# Designing a minibinder against Aestuariivirga formate dehydrogenase

The target is formate dehydrogenase from Aestuariivirga, possibly a single domain of it.

Target sequence: MDSHLVHMANDIARFHQSFSEDEAMQMVAEHINKNWAPSMRQKLFEEFQEHPSEFNNLIAKSLLKINCAKYNPNQNEIRDKEGTGG

Starting binder: SRRRPVRDVVRRLRELGREHGSPAVEEYARQIEEAARRLPSPRDLMREVASLAGPLEGLPSPELFSRALEIARELLEALAA

Co-folded model of the target and the binder:
């Protein structure tokens, strides 16, 4: 678990809690899309899948909007399984 | 009054920035003060205050980052009330 990333994400989420839920979800996603590198956004998604209970609930809801902005689910990079083709 | 929470938060952020030698936190405080004069809607001011916080993620101290956000969140809560 990357505790620094988890803590920073939760700080950001808590910071936006005074907005309505719909606004906060959008603003948190916009903030992360604007200020976080693509690899860091991918890591956020991975950490959430592995440790969902460590995240503020607003992060869980915001991920739907972050994932759309930064989508890279396959392993074509390093984990391309030797060009499986399949 | 809405102006009272703005003044309180701006002063606290300036003090925090001075105590830690952080021009970024001091600049955040200045930007909030300017935004409060420019933006008549509490909702617009809330969005601007949140947007202006992005550069604070570059601060060398995670604790300073968290502290600055905590102070600014008090303004957001007051504006939302």
């Amino acid at each position: 678990m990357d505790s620094h990333l988890v803590h920073m994400a939760n700080d950001i989420a808590r910071f936006h809690q005074s907005f309505s839920e719909d606004e906060a979800m959008q603003m948190v996603a916009e903030h992360i899309n604007k200020n976080w590198a693509p690899s860091m956004r991918q890591k956020l998604f991975e950490e959430f899948q592995e440790h969902p209970s460590e995240f503020n609930n607003l992060i869980a809801k915001s991920l739907l909007k972050i994932n759309c902005a930064k989508y890279n689910p396959n392993q074509n990079e390093i984990r391309d399984k030797e060009g499986t083709g399949g | 009054s809405r102006r009272r929470p703005v003044r309180d938060v701006v002063r606290r952020l300036r003090e925090l920035g001075r105590e830690h030698g952080s021009p970024a936190v001091e600049e955040y405080a200045r930007q909030i003060e300017e935004a409060a004069r420019r933006l008549p809607s509490p909702r617009d001011l809330m969005r601007e205050v949140a947007s202006l916080a992005g550069p604070l993620e570059g601060l060398p101290s995670p604790e300073l980052f968290s502290r600055a956000l905590e102070i600014a969140r008090e303004l957001l809560e007051a504006l939302a009330a």

Every structure and outcome here reflects how a prediction model sees the interface, and none comes from an experiment.

## Helices 3 and 4 along the target's D11, F15 and S18

The first mutant makes two swaps in the binder's helix 4, S66G and L76Y. In the starting design, S66 hydrogen-bonds to the target's D11 and L76 rests against the target's F15. Predicted affinity falls. G66 has no hydroxyl to offer D11, and Y76 lies against S18 instead of F15, while helix 3 rearranges its contacts with that ring. Either the lost bond or the tyrosine's bulk could be responsible, and the starting design remains the parent.

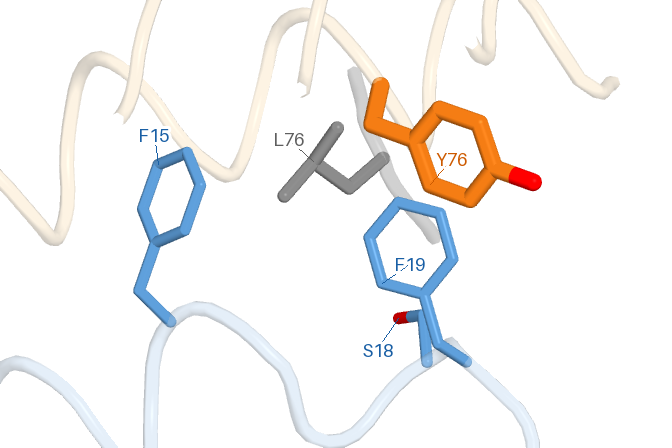
L76Y near the target's F15, S18 and F19, with the old side chain in gray, the new one in orange and target residues in blue. Here and below, any dashes link polar atoms that lie close in one sampled model; the text goes by what most predictions agree on, which may be fewer bonds.

A50F and E57D both lie in helix 3. A50 touches the target's F19, while E57 lies against the target's M8 and hydrogen-bonds to H31 and W36. This mutant ranks worse than the parent. D57 keeps those bonds, and F50 leaves F19 to spread across F15, H16, M27 and H31. The binder's M46 and E77 both lose the target's S18, so the large ring may be nudging the helices out of place.

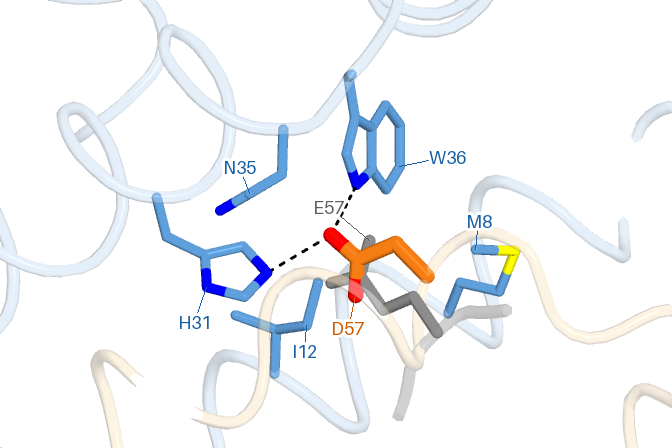
E57D with the target's M8, I12, H31, N35 and W36.

Next come L69E and E77D in helix 4, where L69 sits against the target's D11 and F15, and E77 has a backbone hydrogen bond with the target's S18. Predicted binding is greatly reduced. D77 still bonds to S18, but E69 brings a negative charge close to D11 and onto a greasy ring. That mismatch is the likelier cause.

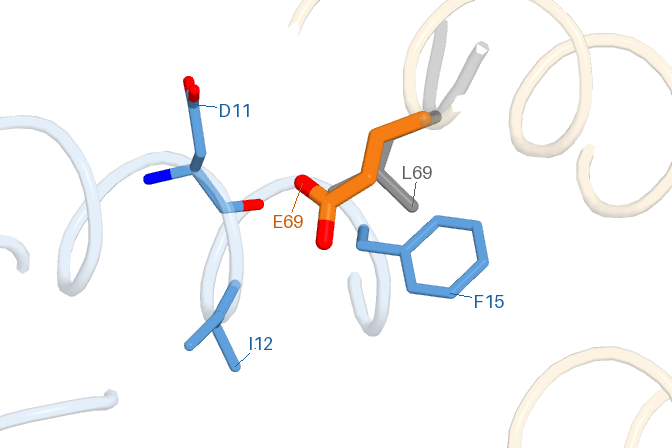
L69E beside the target's D11, I12 and F15.

R43E reverses a charge in helix 3 that only grazes the target's E23, and A53S adds a hydroxyl to an alanine lying on the target's F15. The pair ranks far worse, and the model cannot place the binder with confidence. Repulsion from E23 and a polar group against F15 are both plausible explanations.

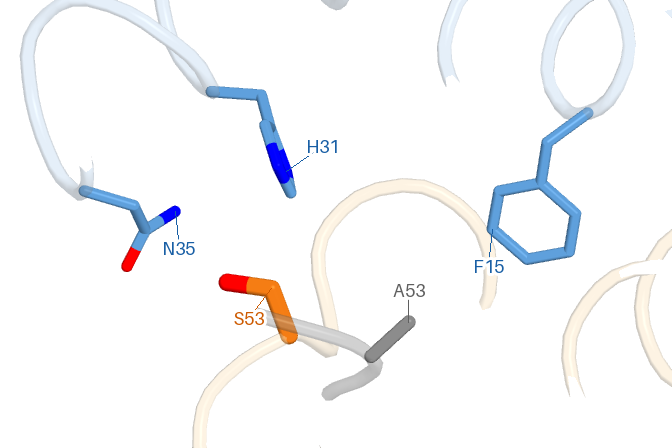
A53S laid onto the parent's pose, with the target's F15, H31 and N35.

A53P and L76V change two binder residues that both contact the target's F15. Predicted affinity falls steeply. V76 still reaches the ring, but P53 moves to the target's N35, and other helix 3 residues let go of S18, M27 and M8. Proline lacks the backbone hydrogen a helix needs, so it probably distorts helix 3, though the shorter valine may contribute.

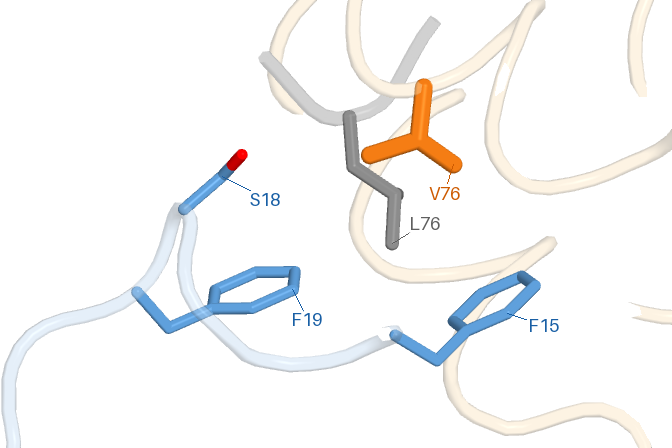
L76V with the target's F15, S18 and F19.

R43Y replaces the arginine at the fringe of the target's E23, and A72D replaces a helix 4 alanine that touches the target's F15. This mutant is predicted to bind much more weakly, with no reliable placement. Burying a carboxylate against F15 would be costly, although losing the positive charge at 43 could also matter.

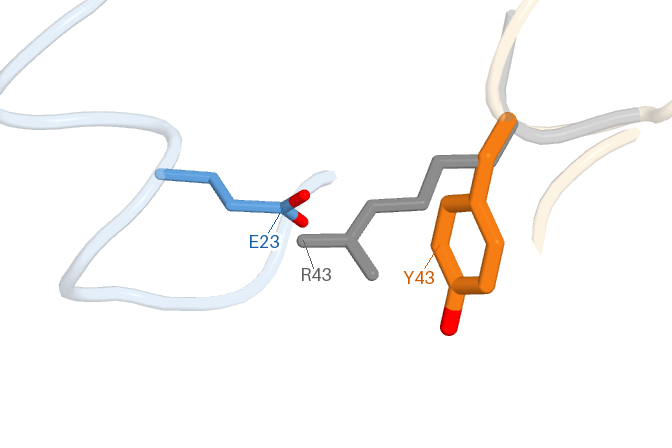
R43Y overlaid on the parent's pose, near the target's E23.

F65N and E77I fall toward opposite ends of helix 4. F65 brushes the target's M8, D11 and I12, and E77 bonds to the target's S18 through the backbone. The mutant ranks far below the parent, and its position on the target is uncertain. A small amide may be a poor substitute for a ring that covers nonpolar surface and could also support the binder's fold, but E77I cannot be cleared.

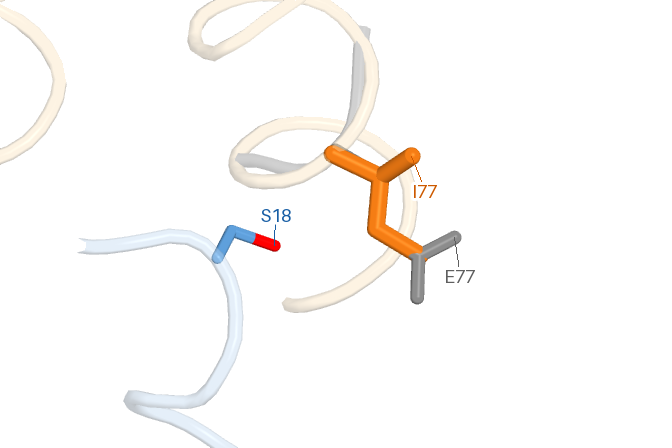
E77I placed on the parent's pose, beside the target's S18.

E77Y and A80T alter the tip of helix 4, where both original residues meet the target's S18. Predicted binding is reduced. T80 stays against S18, whereas Y77 hardly reaches it, and the binder's A50 and A53 come away from the target's F19 and F15. Added bulk at the tip may tilt the binder. None of the swaps so far is carried forward.

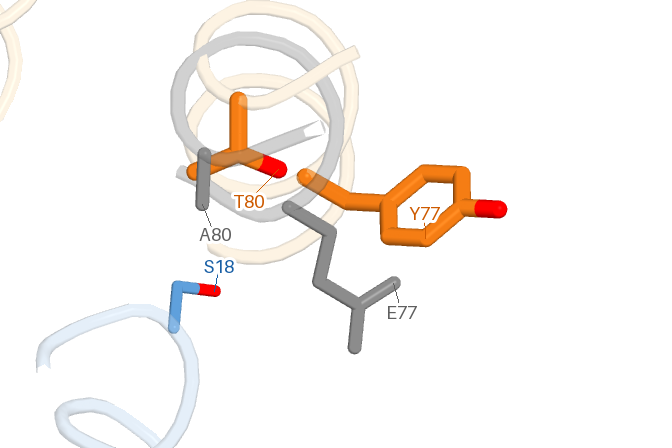
A80T and E77Y around the target's S18.

## The binder's periphery and the target's H7, M8 and D11

L16A trims a helix 1 residue with no lasting target contact, and V49I enlarges a helix 3 residue that just skims the target's F15. Predicted affinity rises, and this mutant becomes the parent. Neither residue changes its relation to the target, although the binder's P62 now touches the target's H4. That contact also appears in mutants that rank worse, so the contacts do not explain the gain.

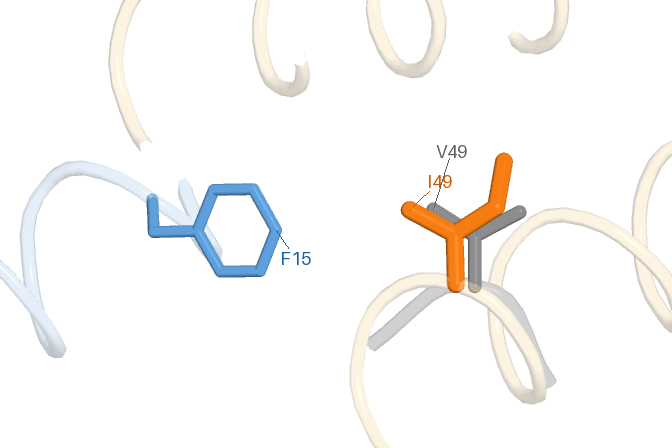
V49I near the target's F15.

P60V changes a binder loop residue that has no consistent contact with the target. It comes with S66R, at the serine that hydrogen-bonds to the target's D11. The mutant is predicted to bind much more tightly, and both swaps are carried forward. R66 forms a salt bridge with D11 and lays its long side chain along the target's H7 and M8, while the binder's L69 shifts from D11 to the nonpolar I12. V60 still makes no steady contact. The arginine's charge and reach offer the clearest explanation, though an effect of V60 on the loop is possible.

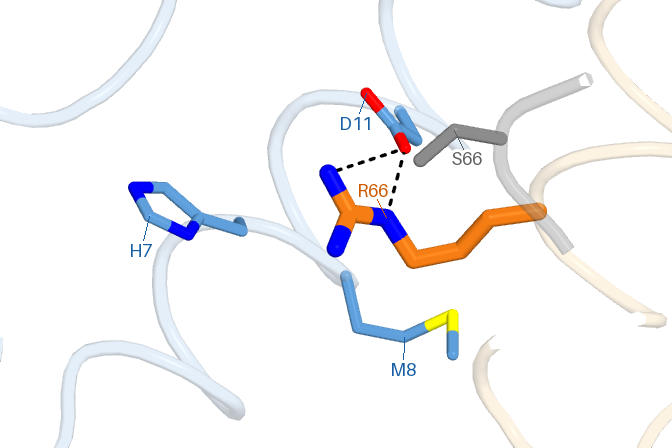
S66R with the target's H7, M8 and D11.

## Helix 3 at the target's H31 and W36

G54M adds a side chain where the binder only grazes the target's H31 and N35. Alongside it, E57S shortens the residue that hydrogen-bonds to the target's H31 and W36. Predicted affinity falls relative to the new parent. M54 reaches I12, F15, H16 and H31, but S57 makes neither bond and the binder's R66 slips off the target's M8. The methionine may be wedging the surfaces apart despite its new contacts.

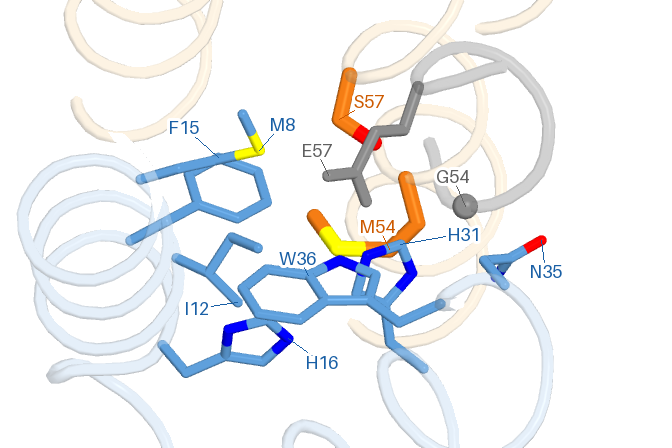
G54M and E57S among the target's M8, I12, F15, H16, H31, N35 and W36.

G54H puts a ring at that same glycine, paired with Y28I in helix 2, whose tyrosine only brushes the target's F15. The result ranks far worse and yields no dependable complex. Crowding at 54 would fit both replacements tried there, though removing the tyrosine may also disturb the binder's own packing.

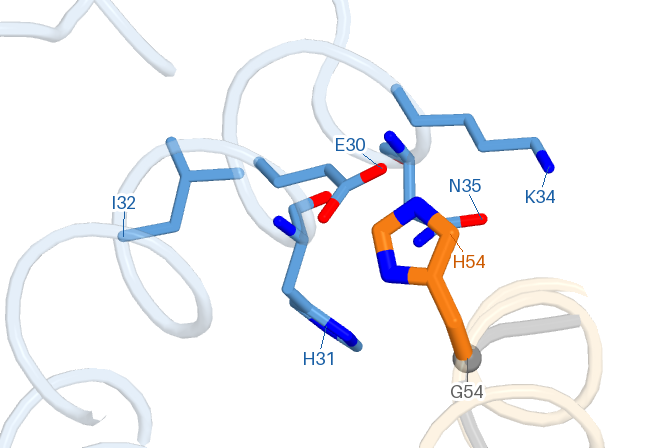
G54H laid onto the parent's pose, with the target's E30, H31, I32, K34 and N35.

E57S returns, again replacing the glutamate bonded to the target's H31 and W36, now with A16V away from the interface. Predicted binding is essentially unchanged, and the parent is kept. This time S57 holds both hydrogen bonds. Position 57 therefore seems not to need a charge, which points to G54M as the likelier problem in the earlier pairing.

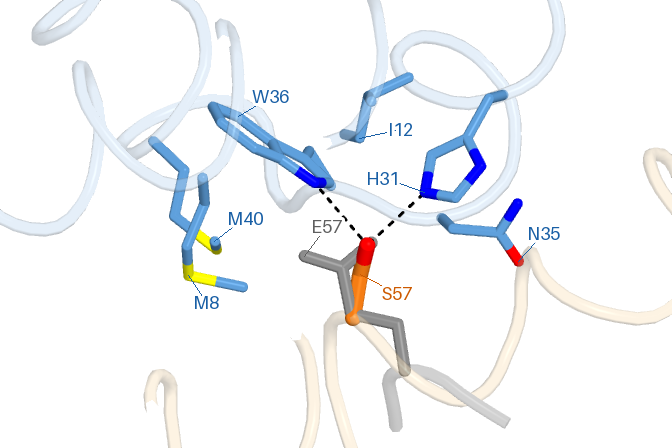
E57S with the target's M8, I12, H31, N35, W36 and M40.

## Around the target's F15, F19 and E23

In the current parent, the binder's R47 forms a salt bridge with the target's E23, and L76 lies against the target's F15 and F19. With R47W and L76E, predicted affinity falls sharply and the model settles on no trustworthy arrangement. Tryptophan cannot keep the charge pair, and glutamate is ill suited to two aromatic rings, so either swap could account for the loss.

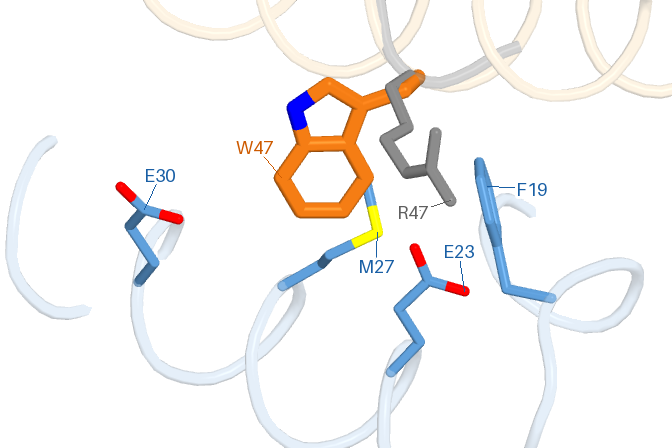
R47W overlaid on the parent's pose, with the target's F19, E23, M27 and E30.

A53E replaces the alanine on the target's F15. R73I replaces a helix 4 arginine that rests on F15 and R14, close to the latter's like charge. Predicted binding is strongly reduced. I73 keeps those contacts without the repulsion, and E53 stays on F15 while adding a hydrogen bond to H31. However, the binder's F65 and R66 leave the target's M8, and L69 leaves I12. A long, charged residue at 53 probably displaces helix 4, outweighing any local benefit.

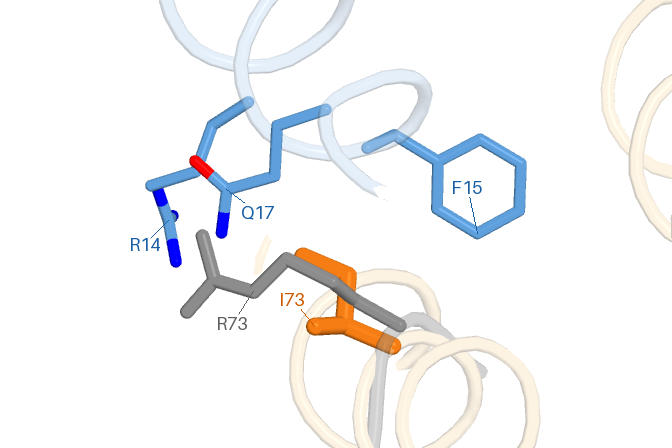
R73I beside the target's R14, F15 and Q17.

A50L enlarges the alanine touching the target's F19, and L69N makes a polar residue of the leucine on the target's I12 and F15. This mutant ranks far worse, with no convincing bound position. Both swaps echo earlier losses involving bulk at 50 and polarity at 69, but their separate costs are unknown.

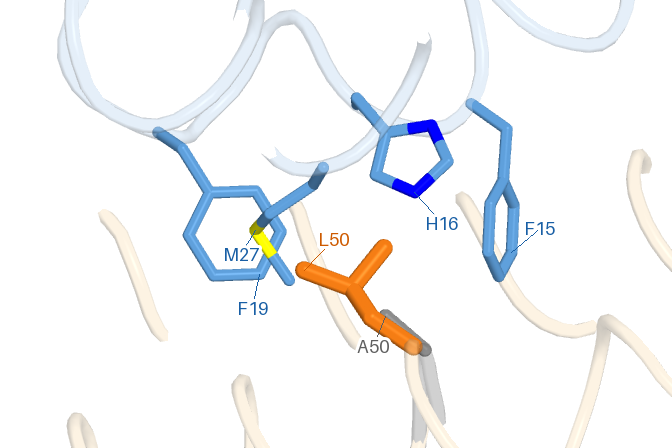
A50L placed on the parent's pose, with the target's F15, H16, F19 and M27.

## What the target wants from a binder

The best design carries L16A, V49I, P60V and S66R. It ranks far better than the start, and its interface is predicted with confidence.

Final binder: SRRRPVRDVVRRLREAGREHGSPAVEEYARQIEEAARRLPSPRDLMREIASLAGPLEGLVSPELFRRALEIARELLEALAA

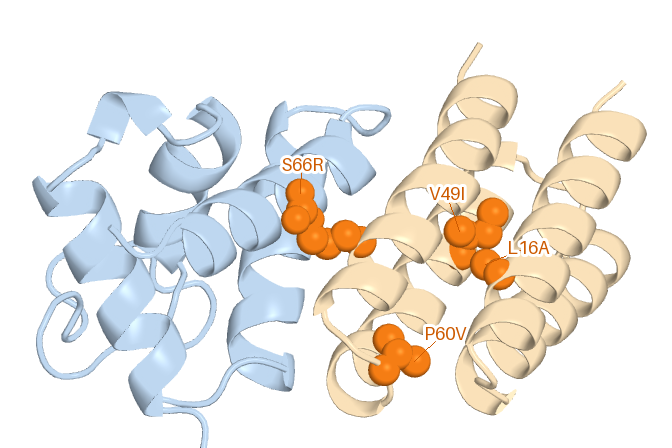
The whole final complex, with the target in pale blue, the binder in pale orange and side chains that differ from the start as orange spheres.

The predictions favor a close, nonpolar fit around the target's F15 and F19, built from the binder's helices 3 and 4. Small residues suit binder positions 50, 53 and 72, with leucines at 69 and 76 and methionine at 46. The binder's F65 extends this surface over the target's M8, I12 and H31.

Around that center, the favored design pairs the binder's R66 with the target's D11, the change best placed to explain the largest predicted gain, and its R47 with the target's E23. Binder position 57 supplies hydrogen bonds to the target's H31 and W36, for which glutamate or serine can serve. The binder's E77 ends up bonded to the target's Q17, and its R73 is tolerated beside the target's R14.

The predictions argue against polar or acidic residues at binder positions 53, 65, 69, 72 and 76, proline within helix 3, and bulk at 50, 54 or the tip of helix 4. Every swap was tested in a pair, so these preferences are inferences. New contacts at one site often came with losses at another, and the predictions favor keeping both helices seated together.